Researcher: The target is an HU family DNA-binding protein from Fusobacterium.

Target sequence: MDKKSFINLYSKLSEKKMYKQEASKDVEVLLETVTELLEKGETVKFLNVGSFSILERKPRVISNPATRERMKIYPKKTVKFIPSKKVQEKLK

Starting binder: GKNIEIDLEALKRGGSNESLLKLFVKKKKKRVSKKEAKKRFYILFSLIEDIVVESEDPEEAISFISFLMRSIQKKLRNRNGDDDDDQ

A model of the two together, with the target as the first chain:
């Protein structure tokens, strides 16, 4: 299911005549809220779905294969998702 | 429409859901009542669970989780002041 379909489904389950623009904004606020908590170092758990967290990795020293220079790289923060047991069973 | 039963006890067991609820309500209460904001949060949360858990097609669940991850990752890049280098 993509974002558009999710917004449509949400708008139909809500109180009568919720417009798609309002439904879309609610979805955006939810995603922004999740992101804000993750940035603070919290894990966000969705019951029976799984948990989201941020992977922060320490800077690494690597060799540039073209120049053989040693360089330090700073990995970007990456979203991590750990599926629940229910989801893991479903996805096998 | 279908009515969704809100399972507050399941959400309370999550712990981090309290922080999520509080912040979502804070962002929404400027436009809707606190009660309405809570209702919308629980509908969204329950709907996410239903889509992933109750989907008959595993690819629907994977697609939806992927959408969530991509959306969060994009917002994370924007919030860190990482200008779009893909221009």
């Amino acid at each position: 299911m993509d974002k558009k379909s999710f917004i449509n489904l949400y708008s139909k389950l809500s109180e009568k005549k919720m417009y798609k623009q309002e439904a879309s904004k609610d979805v955006e606020v939810l995603l922004e809220t999740v992101t804000e908590l993750l940035e603070k170092g919290e894990t966000v758990k969705f019951l029976n779905v799984g948990s989201f967290s941020i992977l922060e990795r320490k800077p690494r020293v690597i060799s540039n294969p073209a120049t053989r220079e040693r360089m330090k790289i700073y990995p970007k923060k990456t979203v991590k998702f750990i599926p629940s047991k229910k989801v893991q069973e479903k996805l096998k | 429409g279908k009515n969704i039963e809100i399972d507050l006890e399941a959400l309370k067991r999550g712990g981090s859901n309290e922080s999520l609820l509080k912040l979502f309500v804070k962002k929404k209460k400027k436009r809707v009542s606190k009660k309405e904001a809570k209702k919308r949060f629980y509908i969204l949360f329950s709907l996410i669970e239903d889509i992933v858990v109750e989907s008959e097609d595993p690819e629907e669940a994977i697609s939806f989780i992927s959408f969530l991850m991509r959306s969060i990752q994009k917002k994370l890049r924007n919030r860190n002041g990482d200008d779009d280098d893909d221009q």

All structures and binding changes here are computed predictions, not measurements.

What does R40M/F45L/N80S do to the binder?

Modeller: Predicted binding is essentially unchanged, so the starting design remains the running best. M40 gives up arginine's salt bridges to target E22 and D26, L45 still rests against target F46, and position 80 hardly engages either way. Those salt bridges seem dispensable in this combination.

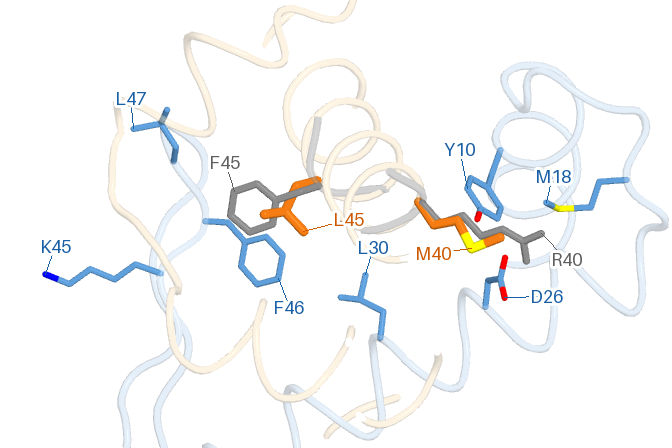
R40M/F45L near target Y10, D26 and F46, with old side chains gray, new ones orange and target residues blue. Only one of the repeated predictions is pictured each time, with dashes for its possible hydrogen bonds; the text follows the consensus of the predictions, so the two can differ.

Researcher: What about K27I/K28F/Q73E?

Modeller: Predicted affinity stays about level, and the mutant is set aside. Binder positions 27 and 28, in helix 2, lose salt bridges to target E36 and D26 but still cover V29, while binder R31 picks up D26, possibly compensating. E73 keeps a hydrogen bond to the target backbone at V79, though not K77.

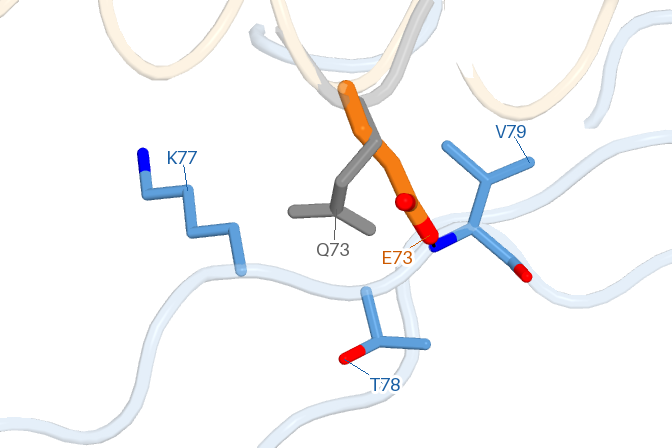
Q73E beside target K77, T78 and V79.

Researcher: And E49M/E56D/I65L?

Modeller: Predicted binding barely moves, so nothing carries forward. M49 loses glutamate's hydrogen bond to target N48, loop position 56 stays peripheral, and L65 meets target F81 as isoleucine does.

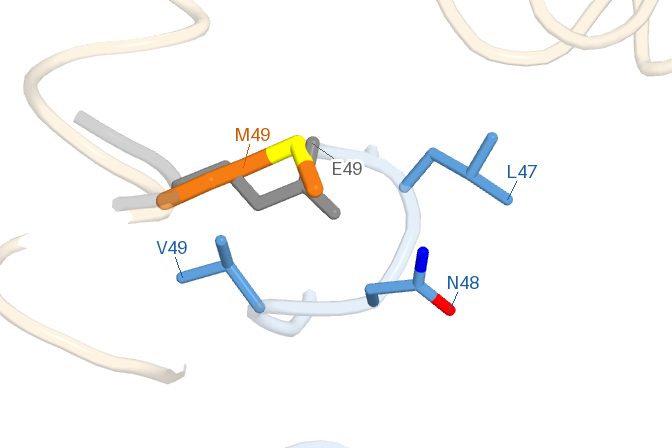
E49M beside target L47, N48 and V49.

Researcher: How does P58K/F64L/I72M fare?

Modeller: It is predicted to strengthen binding and becomes the running best. All three sit in helix 4. Where proline only grazes the target, K58 hydrogen-bonds to the backbone of target K92. L64 keeps target F6 and trades packing against M1 for a backbone hydrogen bond. M72 occupies the same hydrophobic patch as isoleucine, target V34, F52 and V79. Farther away, binder K2 pairs with the backbone of target T43, and binder I4 moves from target L13 to L37 and E42. No single substitution can take the credit.

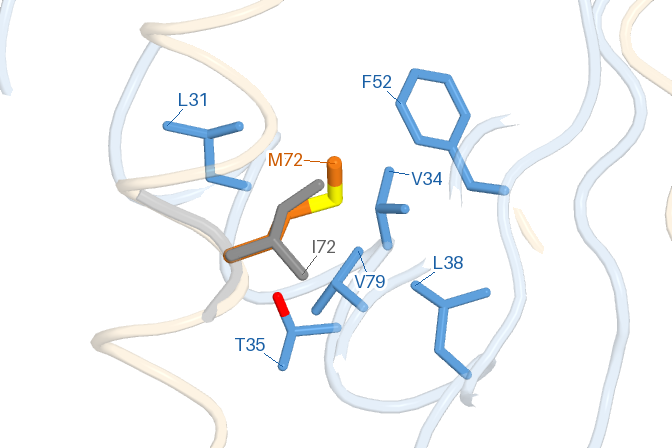
I72M among target V34, L38, F52 and V79.

Researcher: On that background, what does L23S/L47Y/E60T do?

Modeller: Predicted affinity falls. The small, polar S23 keeps target T33 but loses E36 and L37, and T60 loses the backbone hydrogen bond to target M1. Y47 retains leucine's partners, target F6, L9, Y10 and L13, and adds a hydrogen bond to the F6 backbone. The new contacts of binder K2 and I4 also vanish, so several losses could contribute.

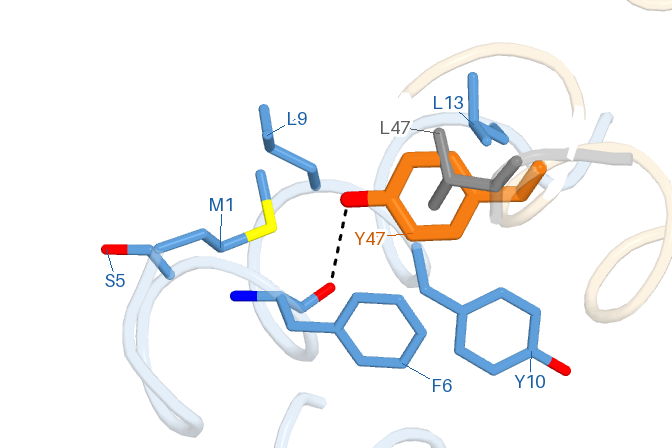
L47Y among target F6, L9, Y10 and L13.

Researcher: And L47Y within K27L/L47Y/K58R?

Modeller: This is a poorer predicted binder than the running best. L27 keeps target V29 and T33 but cannot form the E36 salt bridge, while R58 adds hydrogen bonds to the target's C-terminal backbone. Binder I6 and L8 lose target V44 and F46. Y47 again keeps its neighbours. Its presence in both mutants hints that tyrosine suits this site poorly, though neither isolates it.

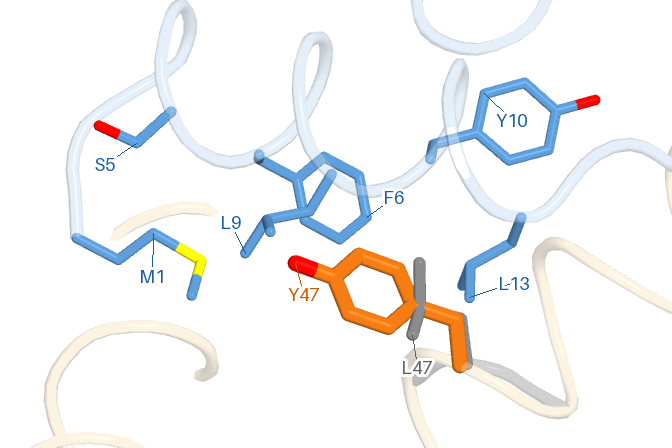
L47Y with target M1, F6, L9, Y10 and L13.

Researcher: What happens with R40Y/I48V/L64Y?

Modeller: Predicted binding is reduced. Y40 loses the salt bridges to target E22 and D26, although the R40M mutant tolerates that. V48 retains target F6 and F46. Likelier causes are Y64 losing target F6 and the M1 backbone bond, and binder K2 and I4 losing contacts around target T43.

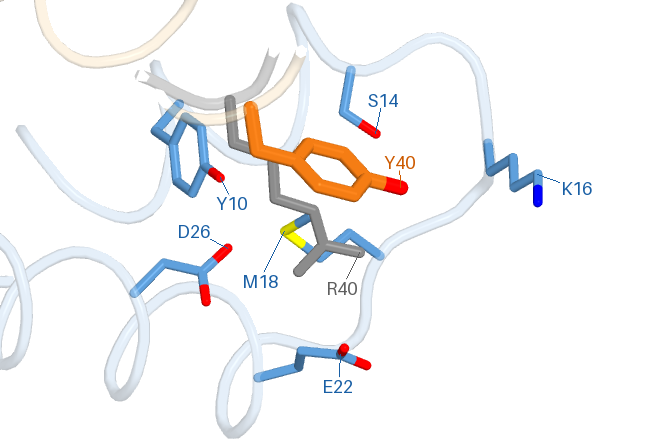
R40Y near target Y10, M18, E22 and D26.

Researcher: How about L44M/L47I/K75S?

Modeller: Predicted affinity rises, making this the running best. In helix 3, the flexible M44 keeps target F6, Y10, D26 and L30 and also reaches V27, while I47 preserves leucine's contacts. S75 retains only target T35, giving up salt bridges to E28 and E32. A closer hydrophobic fit may outweigh those charge pairs, but the three effects cannot be separated.

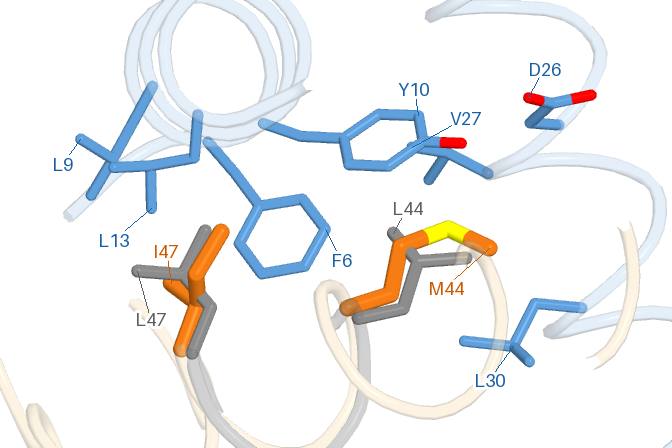
L44M/L47I among target F6, Y10, L13, V27 and L30.

Researcher: From there, what does K58P/E60W/L76A give?

Modeller: It is predicted to weaken binding. Restoring P58 removes the hydrogen bond to target K92, and A76 loses target T35, I54 and K77, keeping only E39. Either loss could matter. W60 still holds target M1 through a backbone bond, which needs no glutamate side chain.

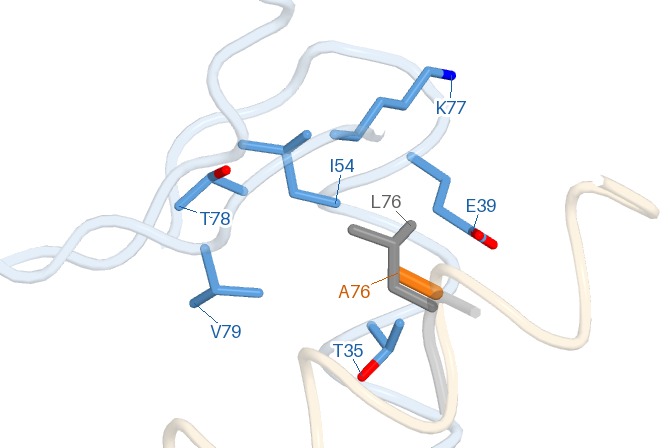
L76A near target T35, E39, I54 and K77.

Researcher: And I48F/E54D/R79L?

Modeller: Predicted binding is about the same, and the running best stands. F48 keeps target F46 but loses F6. The shorter D54 loses the salt bridge to target K86, while L79 lies against target T35, E36 and E39 without arginine's charge pairing. Added packing by binder L68 and M72 on target L31 may offset this.

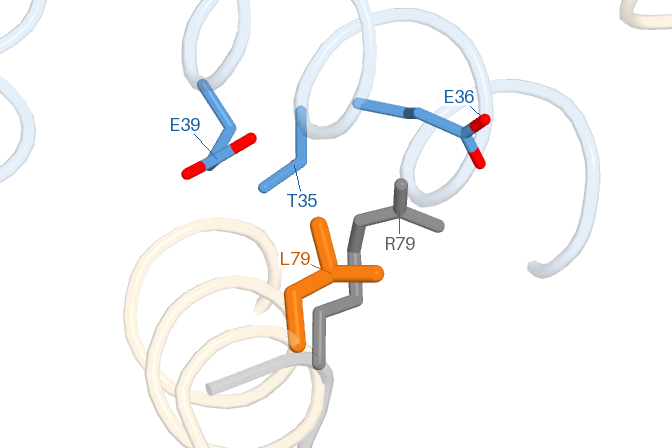
R79L beside target T35, E36 and E39.

Researcher: What of F24T/I51V/S75Y?

Modeller: Predicted affinity falls sharply. T24 keeps target V29 but no longer reaches L30, and binder E5, L8 and E49 lose contacts at target F46 and L47. V51 preserves isoleucine's contacts, and Y75 adds target E28, L31 and E32. Removing the ring at binder position 24 is a plausible cause, though the other substitutions are not cleared.

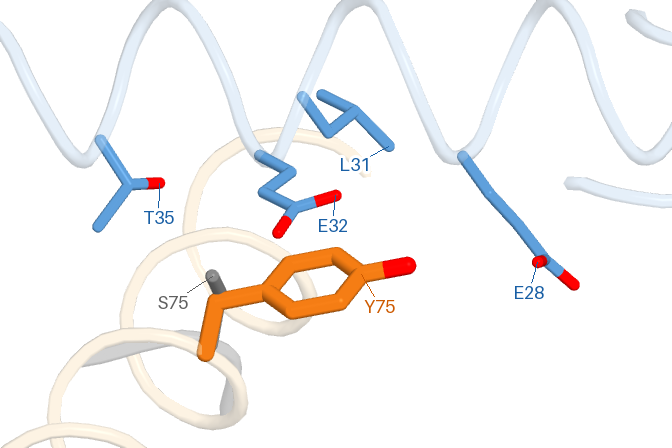
S75Y beside target E28, L31, E32 and T35.

Researcher: What does F24Y/I48P/I62A do?

Modeller: It is predicted to diminish binding greatly. The mutant cannot be placed reliably on the target, so its contacts are unknown. In the running best, F24 covers target V29 and L30, I48 meets target F6 and F46, and I62 meets target L91. Proline lacks the backbone NH that a helix uses, so disruption of helix 3 is a reasonable guess.

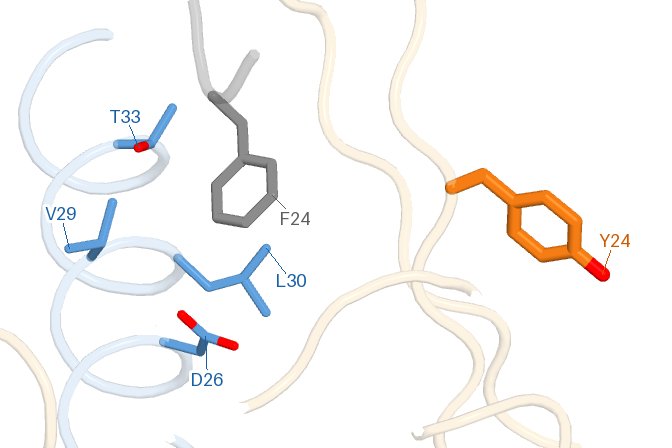
F24Y, overlaid on the earlier design's pose, near target D26, V29, L30 and T33.

Researcher: How does E54Q/Q73N/R79K compare?

Modeller: Predicted affinity holds roughly steady, and the mutant is not kept. Neutral Q54 loses the salt bridge to target K86. N73 keeps its bond to target V79 and exchanges K77 for T78, while K79 pairs with target E36 and E39. These last two substitutions seem to preserve the local polar chemistry.

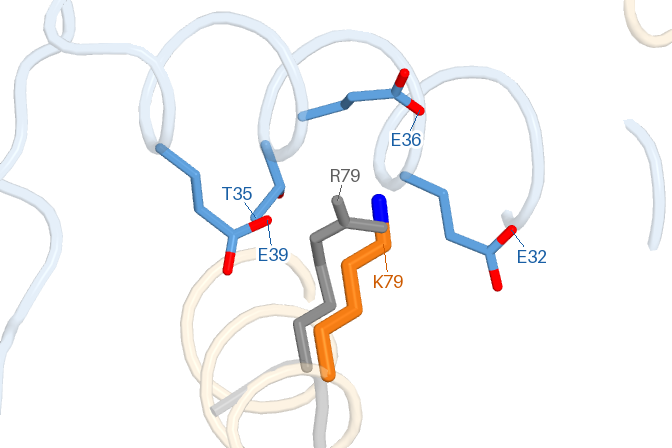
R79K near target E32, T35, E36 and E39.

Researcher: And K28H/I51W/R79K?

Modeller: This is a much poorer predicted binder. H28 replaces the salt bridge to target D26 with a hydrogen bond, and K79 here touches target E39 without a salt bridge. W51 reaches target L9 but loses its backbone bond to K90, and binder K2 and I4 lose their pairing with target T43. Since other mutants tolerate changes at 28 and 79, tryptophan's bulk is the leading suspect.

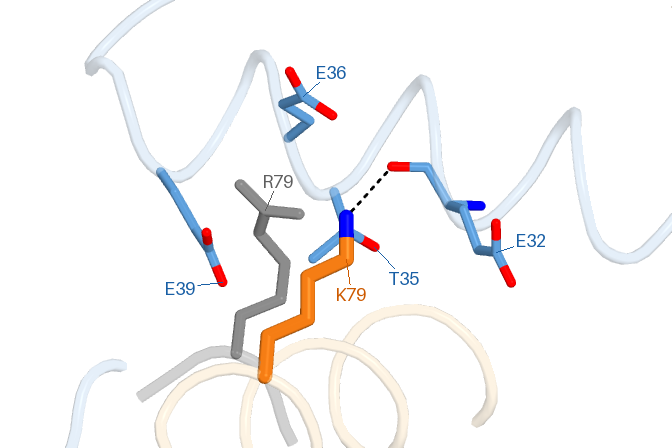
R79K alongside target T35, E36 and E39.

Researcher: What about F45H/E54A/L76T?

Modeller: Predicted binding is reduced. The more polar H45 loses target L30, though it keeps F46 and bonds to the L47 backbone. T76 retains only target E39, as alanine does, and the binder's pairing with target T43 disappears. A54 loses the salt bridge to target K86, but D54 and Q54 do so without evident cost, which points toward the other losses.

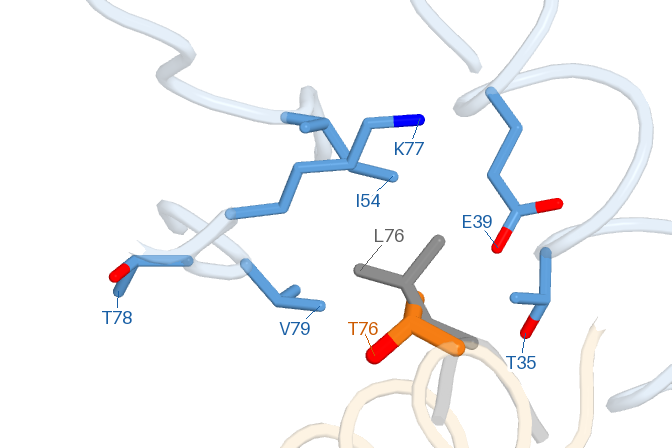
L76T near target T35, E39, I54 and K77.

Researcher: And K2E/L64F/L76Y?

Modeller: There is little change in predicted binding, so the running best stays. E2 keeps the backbone pairing with target T43 despite the reversed charge. F64 loses the backbone bond to target M1 but touches both M1 and F6. Y76 retains target E39, I54 and K77, suggesting that reach matters there.

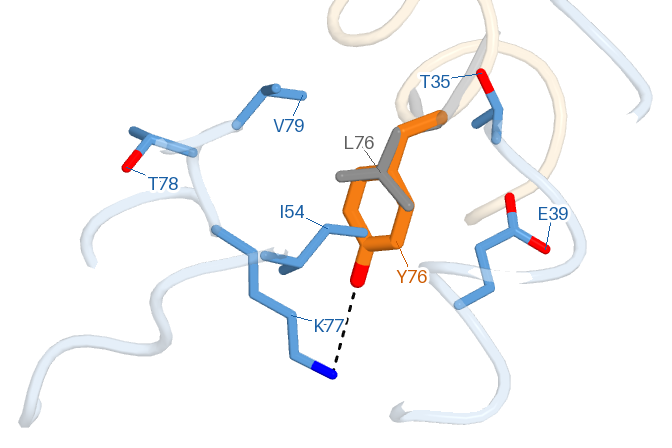
L76Y beside target E39, I54, K77 and T78.

Researcher: Which design is best overall?

Modeller: The one combining P58K/F64L/I72M with L44M/L47I/K75S. It is a better predicted binder than the start, with a confidently modelled interface.

Final binder: GKNIEIDLEALKRGGSNESLLKLFVKKKKKRVSKKEAKKRFYIMFSIIEDIVVESEDKEEAISLISFLMRSMQKSLRNRNGDDDDDQ

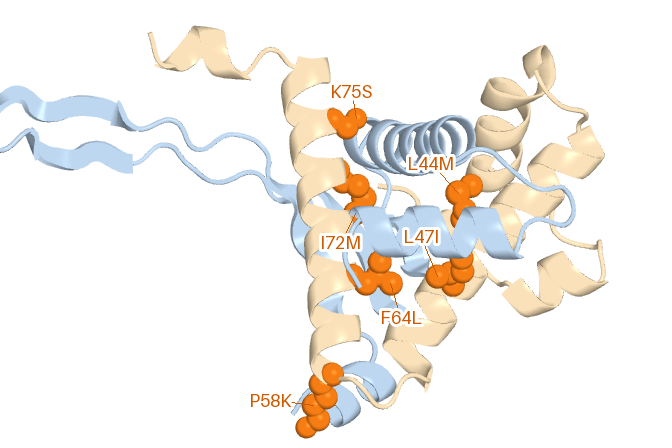
The whole final complex, with the target pale blue, the binder pale orange and side chains that differ from the start as orange spheres.

Researcher: What does this target want from a binder?

Modeller: The predictions favor broad hydrophobic coverage, though grouped substitutions make each preference an inference. In helix 3, that means aliphatic M44, I47, I48 and I51 over the target surface around M1, F6, Y10 and L13, with binder F45 against target L30 and F46. In helix 2, it means L23 on target T33 and L37, and F24 on target V29 and L30. In helix 4, they favor leucine or phenylalanine at 64 against target F6, a nonpolar residue at 72 against target F52, and enough length at 76 to reach target I54 and K77.

They also favor bonds to the target backbone, from binder K58 to K92 and from the binder's N-terminal strand region to T43, K45 and L47. Salt bridges from binder positions 28, 40, 54, 75 and 79 look more negotiable. The predictions argue against small side chains at binder positions 23, 24 and 76, histidine at 45, tyrosine at 47 or 64, tryptophan at 51, and proline within helix 3.